# A nanobody against a NosL family protein

The starting design is a nanobody that lies across two loop regions and a helix of a NosL family protein from a Syntrophobacteraceae bacterium. All structures and outcomes here are model predictions, not experimental results.

Target: MRPAETRERKEGMTRALLCTGLTIWLLLQSLTSSAQMQDDIKRQPTCLYCGMDRKNFAHSRMLVHHKDGKLVGVCSIFCAAKEYIRNLDDVPSSIRVADYNSKKLINAITSYWVMGGSKSGVMTNRAKWAFEKKKDAIDFIHAYGGEIMDFNSVMKASYEDVYDDMRVLKQLRLEHSRVLHDDSSRDSRKIARTKRLHFP

Starting binder: QVQLVEYGGGSVQAGGYLRLSCVASGSDLLIYNMGWYRQAPGKERELVASISATRYTFYADSVKGRFTISRDNAKNTVYLQMNSLKPEDTAVYYCAAFRRSSGGTYYWGQGTQVTVSS

The two are predicted to dock like this:
Amino acid sequence: MRPAETRERKEGMTRALLCTGLTIWLLLQSLTSSAQMQDDIKRQPTCLYCGMDRKNFAHSRMLVHHKDGKLVGVCSIFCAAKEYIRNLDDVPSSIRVADYNSKKLINAITSYWVMGGSKSGVMTNRAKWAFEKKKDAIDFIHAYGGEIMDFNSVMKASYEDVYDDMRVLKQLRLEHSRVLHDDSSRDSRKIARTKRLHFP
Amino acid sequence: QVQLVEYGGGSVQAGGYLRLSCVASGSDLLIYNMGWYRQAPGKERELVASISATRYTFYADSVKGRFTISRDNAKNTVYLQMNSLKPEDTAVYYCAAFRRSSGGTYYWGQGTQVTVSS
Repeated sequence: MRPAETRERKEGMTRALLCTGLTIWLLLQSLTSSAQMQDDIKRQPTCLYCGMDRKNFAHSRMLVHHKDGKLVGVCSIFCAAKEYIRNLDDVPSSIRVADYNSKKLINAITSYWVMGGSKSGVMTNRAKWAFEKKKDAIDFIHAYGGEIMDFNSVMKASYEDVYDDMRVLKQLRLEHSRVLHDDSSRDSRKIARTKRLHFP
Repeated sequence: QVQLVEYGGGSVQAGGYLRLSCVASGSDLLIYNMGWYRQAPGKERELVASISATRYTFYADSVKGRFTISRDNAKNTVYLQMNSLKPEDTAVYYCAAFRRSSGGTYYWGQGTQVTVSS
């Protein structure tokens, strides 16, 4: 008497709970994935080296993992190169970069890089962008130009960019010193001109 | 310790222009990266333009082609030339200075109001 109704009700509730649980689980996974993709920006909103906003540079940003668990957020491979120079004795345990299109952090070493093209670089005249898929890199080149390169080649180019940046900064410091010296000489000439007029 | 003061804000009609200046004291700007940020009522502060110590520039898409950032290290000053102004450019504009090895610290000015009327 009524075992079939009880069985049907229990089975119906079990199926409803499983469907509800699967739906909630899928929604939670979606939310967690979105939070993970943006978590490094919330933890380190600015580039360690240049101070640029990693949200505005989300398409080029990198995350350097050190063996001691330290994380260094940077705006681009240019500042990642500075982090390598600063830590010559310690090889990072991993290096992540944003995919240019999706802004998802991917493995920088195995990524397809594009150097050059019409999109403005970050801290450099030679832009460098990473893509998870080769097709996306090729599509970028068709739209904006550039050349596909591997990680070692773009890192070498980034070290060259850092060197050039240092040279430009040295020139600016020398020019700044000359301006200060020239102002002092101008003041001395004004004093000498005044004395000459005073003592014929 | 860098202290920043913004000048040149004001009210203009749409299509007009303004030139903002940011004068630094306490240290020269030679090694600093500089930026202009803006904050409209009810919105988060956003980067408008930046210029590195070696003069690489960045512009937000909303201002590219209309705004120009520049620096004069001898005068310890950074400029933002704002052309073809639109009502949506209305905000408080802040100058910022930041550099490597400062621990990511930003130095901020107090801001200057820019109002663009229709």

Residues are numbered sequentially along each chain, not by an antibody scheme. The binder's CDR3 and N33 meet the target loop around C50 and G51, while its framework E44 pairs with target K55. CDR2 rests on target F57 and M123 to N125, and binder L30 and T54 reach the helix carrying D165 and H176. Each mutant is built from and compared with the best design so far, the incumbent.

## CDR3 and the helix contacts

The first mutant is F98M. Binder F98 packs against target C50, G51 and M52. The mutant is predicted to bind as well as the incumbent. Methionine keeps C50 and G51 and trades M52 for L48, suggesting that a flexible nonpolar chain can stand in for the ring.

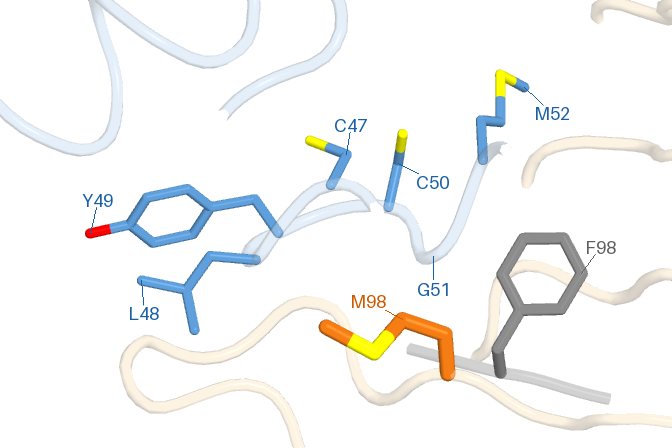
F98M beside target L48, C50, G51 and M52, with the old side chain gray, the new one orange and target residues blue. Only one of the repeated predictions is pictured each time, with dashes for its possible hydrogen bonds; the text counts only contacts that most of the models share.

Next comes S52E+T54L+Y106M. Binder S52 touches target M123; T54 hydrogen-bonds to target D165 and leans on V168 and L169; Y106 lies against target T46 and bonds to the G51 backbone. Here the computed binding is weaker than the incumbent's, with no reliable pose. Leucine and methionine lack the old hydroxyls, which may matter, but the changes cannot be separated.

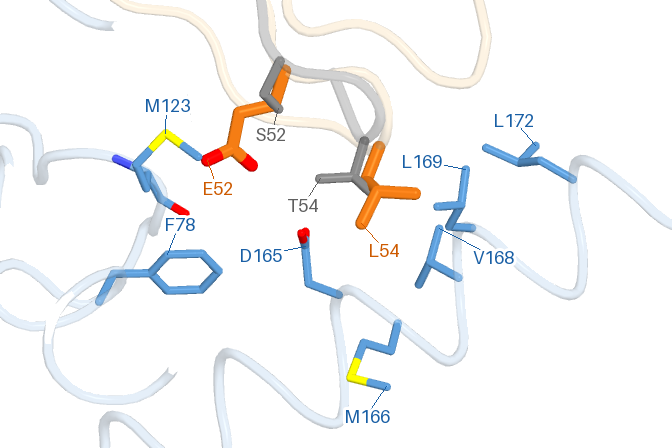
T54L and S52E near target M123, D165, V168 and L169.

Binder L30 rests on target L172, R173 and H176. Carrying L30Y, the binder is expected to be no different from the incumbent. Tyrosine keeps R173 and H176 but leaves L172, so the extra bulk apparently buys nothing.

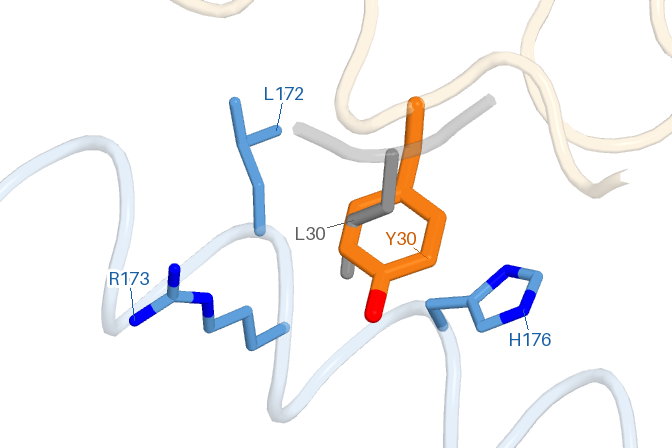
L30Y with target L172, R173 and H176.

R100W replaces a binder arginine that contacts target Y49 and K82, the latter also positively charged. Predicted binding holds steady. Tryptophan only grazes both residues, so relief from repulsion may be offset by lost packing.

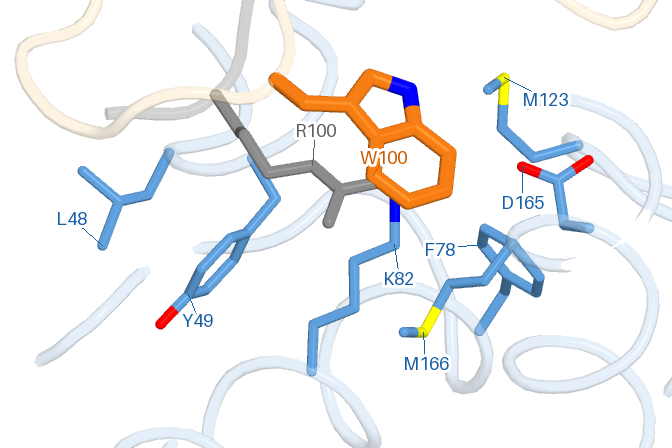
R100W near target Y49 and K82.

T54D alters only the binder threonine that bonds to target D165 beside V168 and L169. The model expects binding to fall sharply, and it finds no dependable pose. Aspartate would face another carboxylate, with nonpolar neighbours and no hydroxyl to donate, which probably explains the loss.

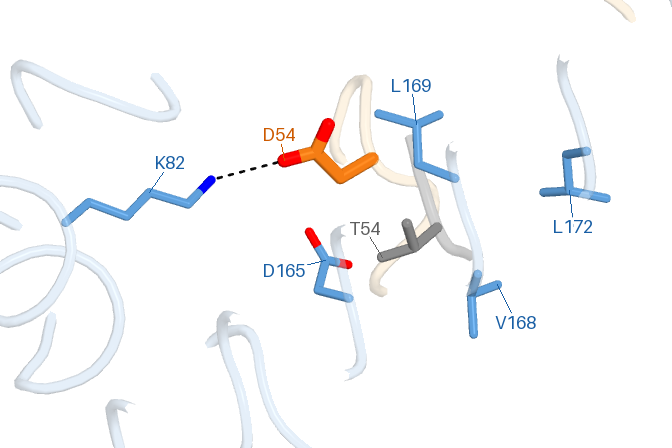
T54D with target D165, V168 and L169.

## Around target M52 and the edges of the site

Binder F58 sits against target F57. With F58M in place, the binder appears to match the incumbent in the model. Methionine keeps F57 and adds target M52, V122 and M123, while binder R100 is no longer close to target K82. More contacts need not mean a better design.

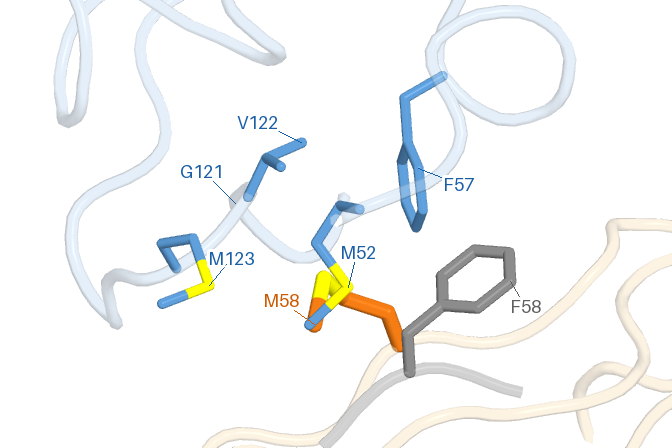
F58M among target M52, F57, V122 and M123.

In S50K+F98W+Y106W, binder S50 grazes target M52, F98 covers target C50 to M52, and Y106 meets target T46 and G51. The mutant is predicted to be a worse binder than the incumbent, and its placement is uncertain. Enlarging all three side chains may crowd this loop.

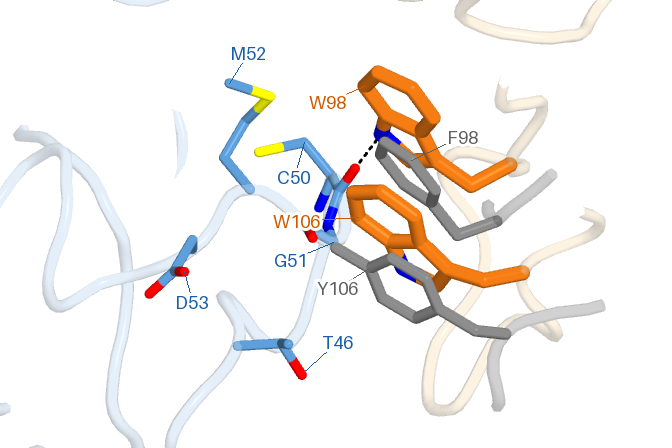
F98W and Y106W near target T46, C50, G51 and M52.

D28N+S50A+G104Y changes binder residues that only brush target H176, M52 and T46, respectively. Its modelled binding is weaker than the incumbent's, without a trustworthy pose. Such light contacts do not explain the drop, though replacing glycine could restrict the shape of CDR3.

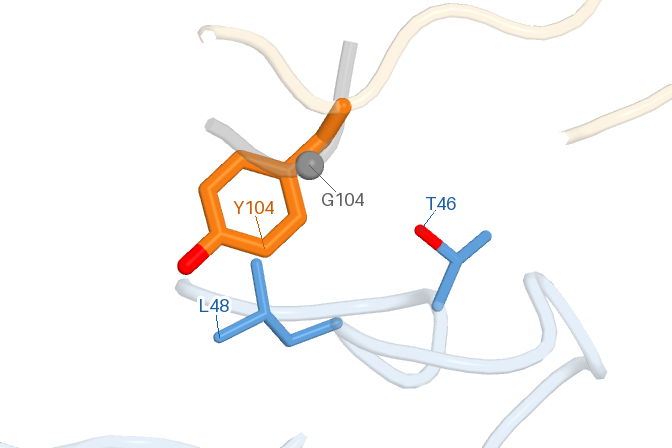
G104Y beside target T46 and L48.

D28S acts alone on the binder aspartate that skims target H176. Carrying it, the binder is predicted to be about as strong as the incumbent. Serine skims H176 too, so the charge seems dispensable here. Elsewhere, binder R100 gains target L48 and exchanges the like charge of K82 for R86, while binder R99 nears target R173.

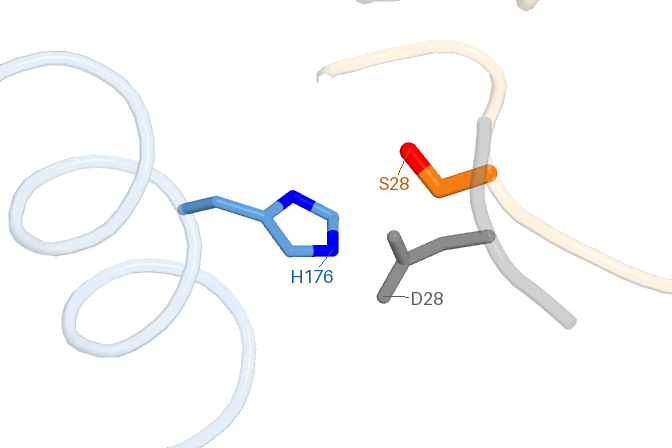
D28S beside target H176.

S50A+F98I+G104K alters the binder's light touches on target M52 and T46, along with the ring over target C50 to M52. Predicted binding deteriorates, and no convincing pose emerges. Both mutants combining S50A with loss of G104 fare worse, but neither isolates a cause.

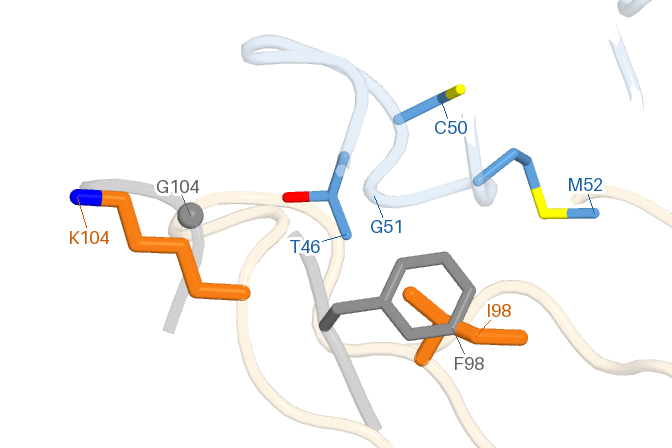
F98I and G104K near target T46, C50, G51 and M52.

## CDR2 and the neighbouring loops

Binder Y56 lies along target M123, T124 and N125. For Y56H, the model expects binding to rise, and this mutant becomes the incumbent. Histidine still packs against M123 and T124, and now hydrogen-bonds to N125 and D165. Its compact ring can both donate and accept, which plausibly suits this polar junction of loop and helix. The gain comes even though binder F98 loses target C50 and R100 again swaps target K82 for R86 as its neighbour.

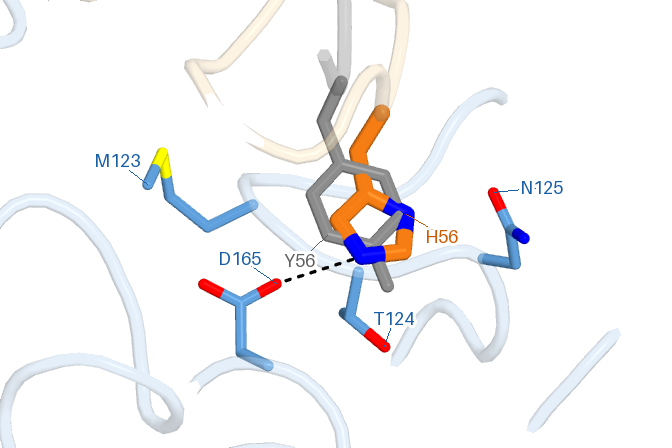
Y56H with target M123, T124, N125 and D165.

N33L+S50L+F98H is built on that design. Binder N33 bonds to the target C50 backbone, S50 grazes target M52 and F57, and F98 covers target G51 and M52. With these changes, the binder appears to underperform the incumbent badly in the model, which cannot place it confidently. Leucine's side chain cannot make the N33 hydrogen bond, one possible contributor.

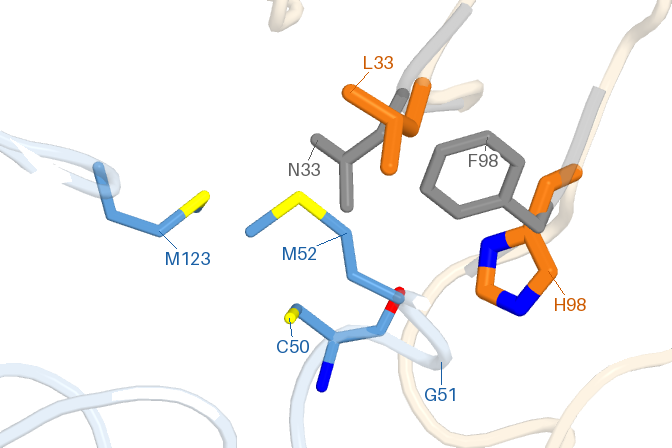
F98H and N33L near target C50, G51 and M52.

In A53V+F58Y+S102P, binder A53 brushes target L172, F58 rests on target F57, and S102 brushes target L48. The mutant is predicted to be a better binder and becomes the incumbent, with all three changes carried forward. Tyrosine keeps F57 and adds target S120 and V122, and the backbone of binder Y59 bonds to S120. Valine lightly touches target L169 and L172, proline makes no lasting contact, and binder L30 loses target L172 and R173. A closer fit around S120 may help, as might a stiffer CDR3, but no change is isolated.

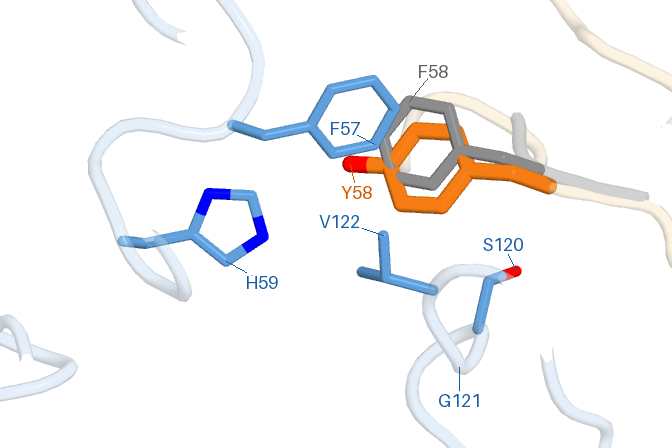
F58Y with target F57, S120 and V122.

D28I+N33L+F98Y follows. Binder D28 now hydrogen-bonds to target H176, N33 bonds to the target C50 backbone, and F98 covers target G51 and M52. Computed binding is far weaker than the incumbent's, with no settled pose. Both nonpolar replacements give up side-chain hydrogen bonding. N33L again accompanies a large drop, though never on its own.

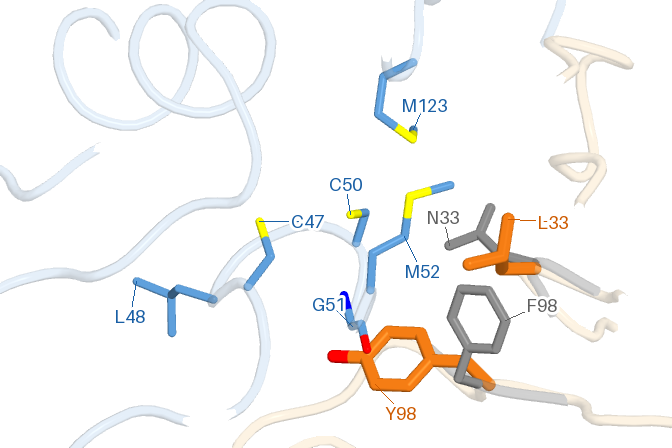
F98Y and N33L near target C50, G51 and M52, with the mutant laid onto the earlier design's pose.

L30I+T54V+F98K changes the binder leucine on target H176, the threonine bonded to target D165, and the ring on target G51 and M52. This binder is predicted to be much weaker than the incumbent. Isoleucine keeps H176, valine keeps the packing but not the bond, and lysine retains only G51. Binder H56 also loses its bond to D165, and Y59 its bond to target S120. Binder R100 leaves target Y49, nears K82 and forms a salt bridge with D165. That bridge evidently cannot make up for the losses, whose cause cannot be assigned to one change.

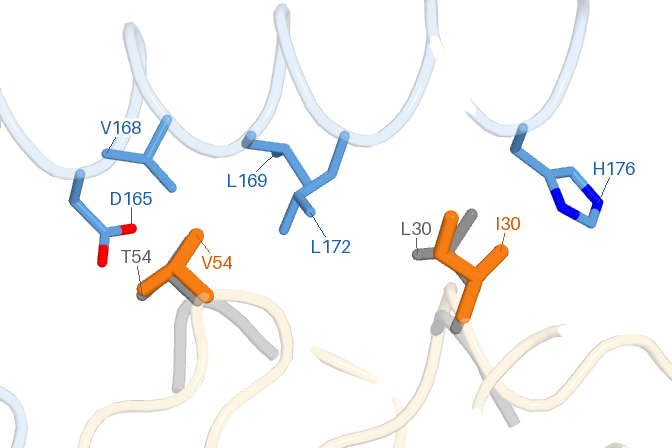
T54V and L30I along target D165, V168, L169, L172 and H176.

## What the target wants

The best design carries A53V+Y56H+F58Y+S102P. It is predicted to bind far better than the start, with moderate confidence in its interface.

Final binder: QVQLVEYGGGSVQAGGYLRLSCVASGSDLLIYNMGWYRQAPGKERELVASISVTRHTYYADSVKGRFTISRDNAKNTVYLQMNSLKPEDTAVYYCAAFRRSPGGTYYWGQGTQVTVSS

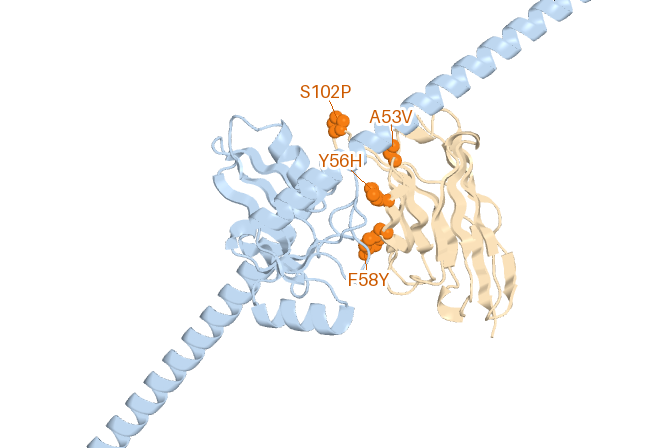
The final complex, target pale blue and binder pale orange, with side chains that differ from the start as orange spheres.

The predictions favor hydrogen-bond partners for target D165: threonine at binder position 54 and histidine at 56, which also reaches target N125. Along target F57, S120 and V122, they favor tyrosine at 58, although its benefit is seen only alongside V53 and P102.

At the target loop around G51, the favored design keeps binder N33 and Y106 for backbone hydrogen bonds, and a nonpolar side chain at 98, where methionine does as well as phenylalanine. Its framework contributes too, with E44 and D61 pairing with target K55 and K119, and L47 packing against target N56 and F57. Binder positions 28, 30 and 100 each tolerate the single change tried.

The clearest thing to avoid is a negative charge at binder position 54. With less certainty, since these changes come only in combinations, the predictions also discourage nonpolar side chains at 33 or 54, a charge at 98, and replacing S50 or G104.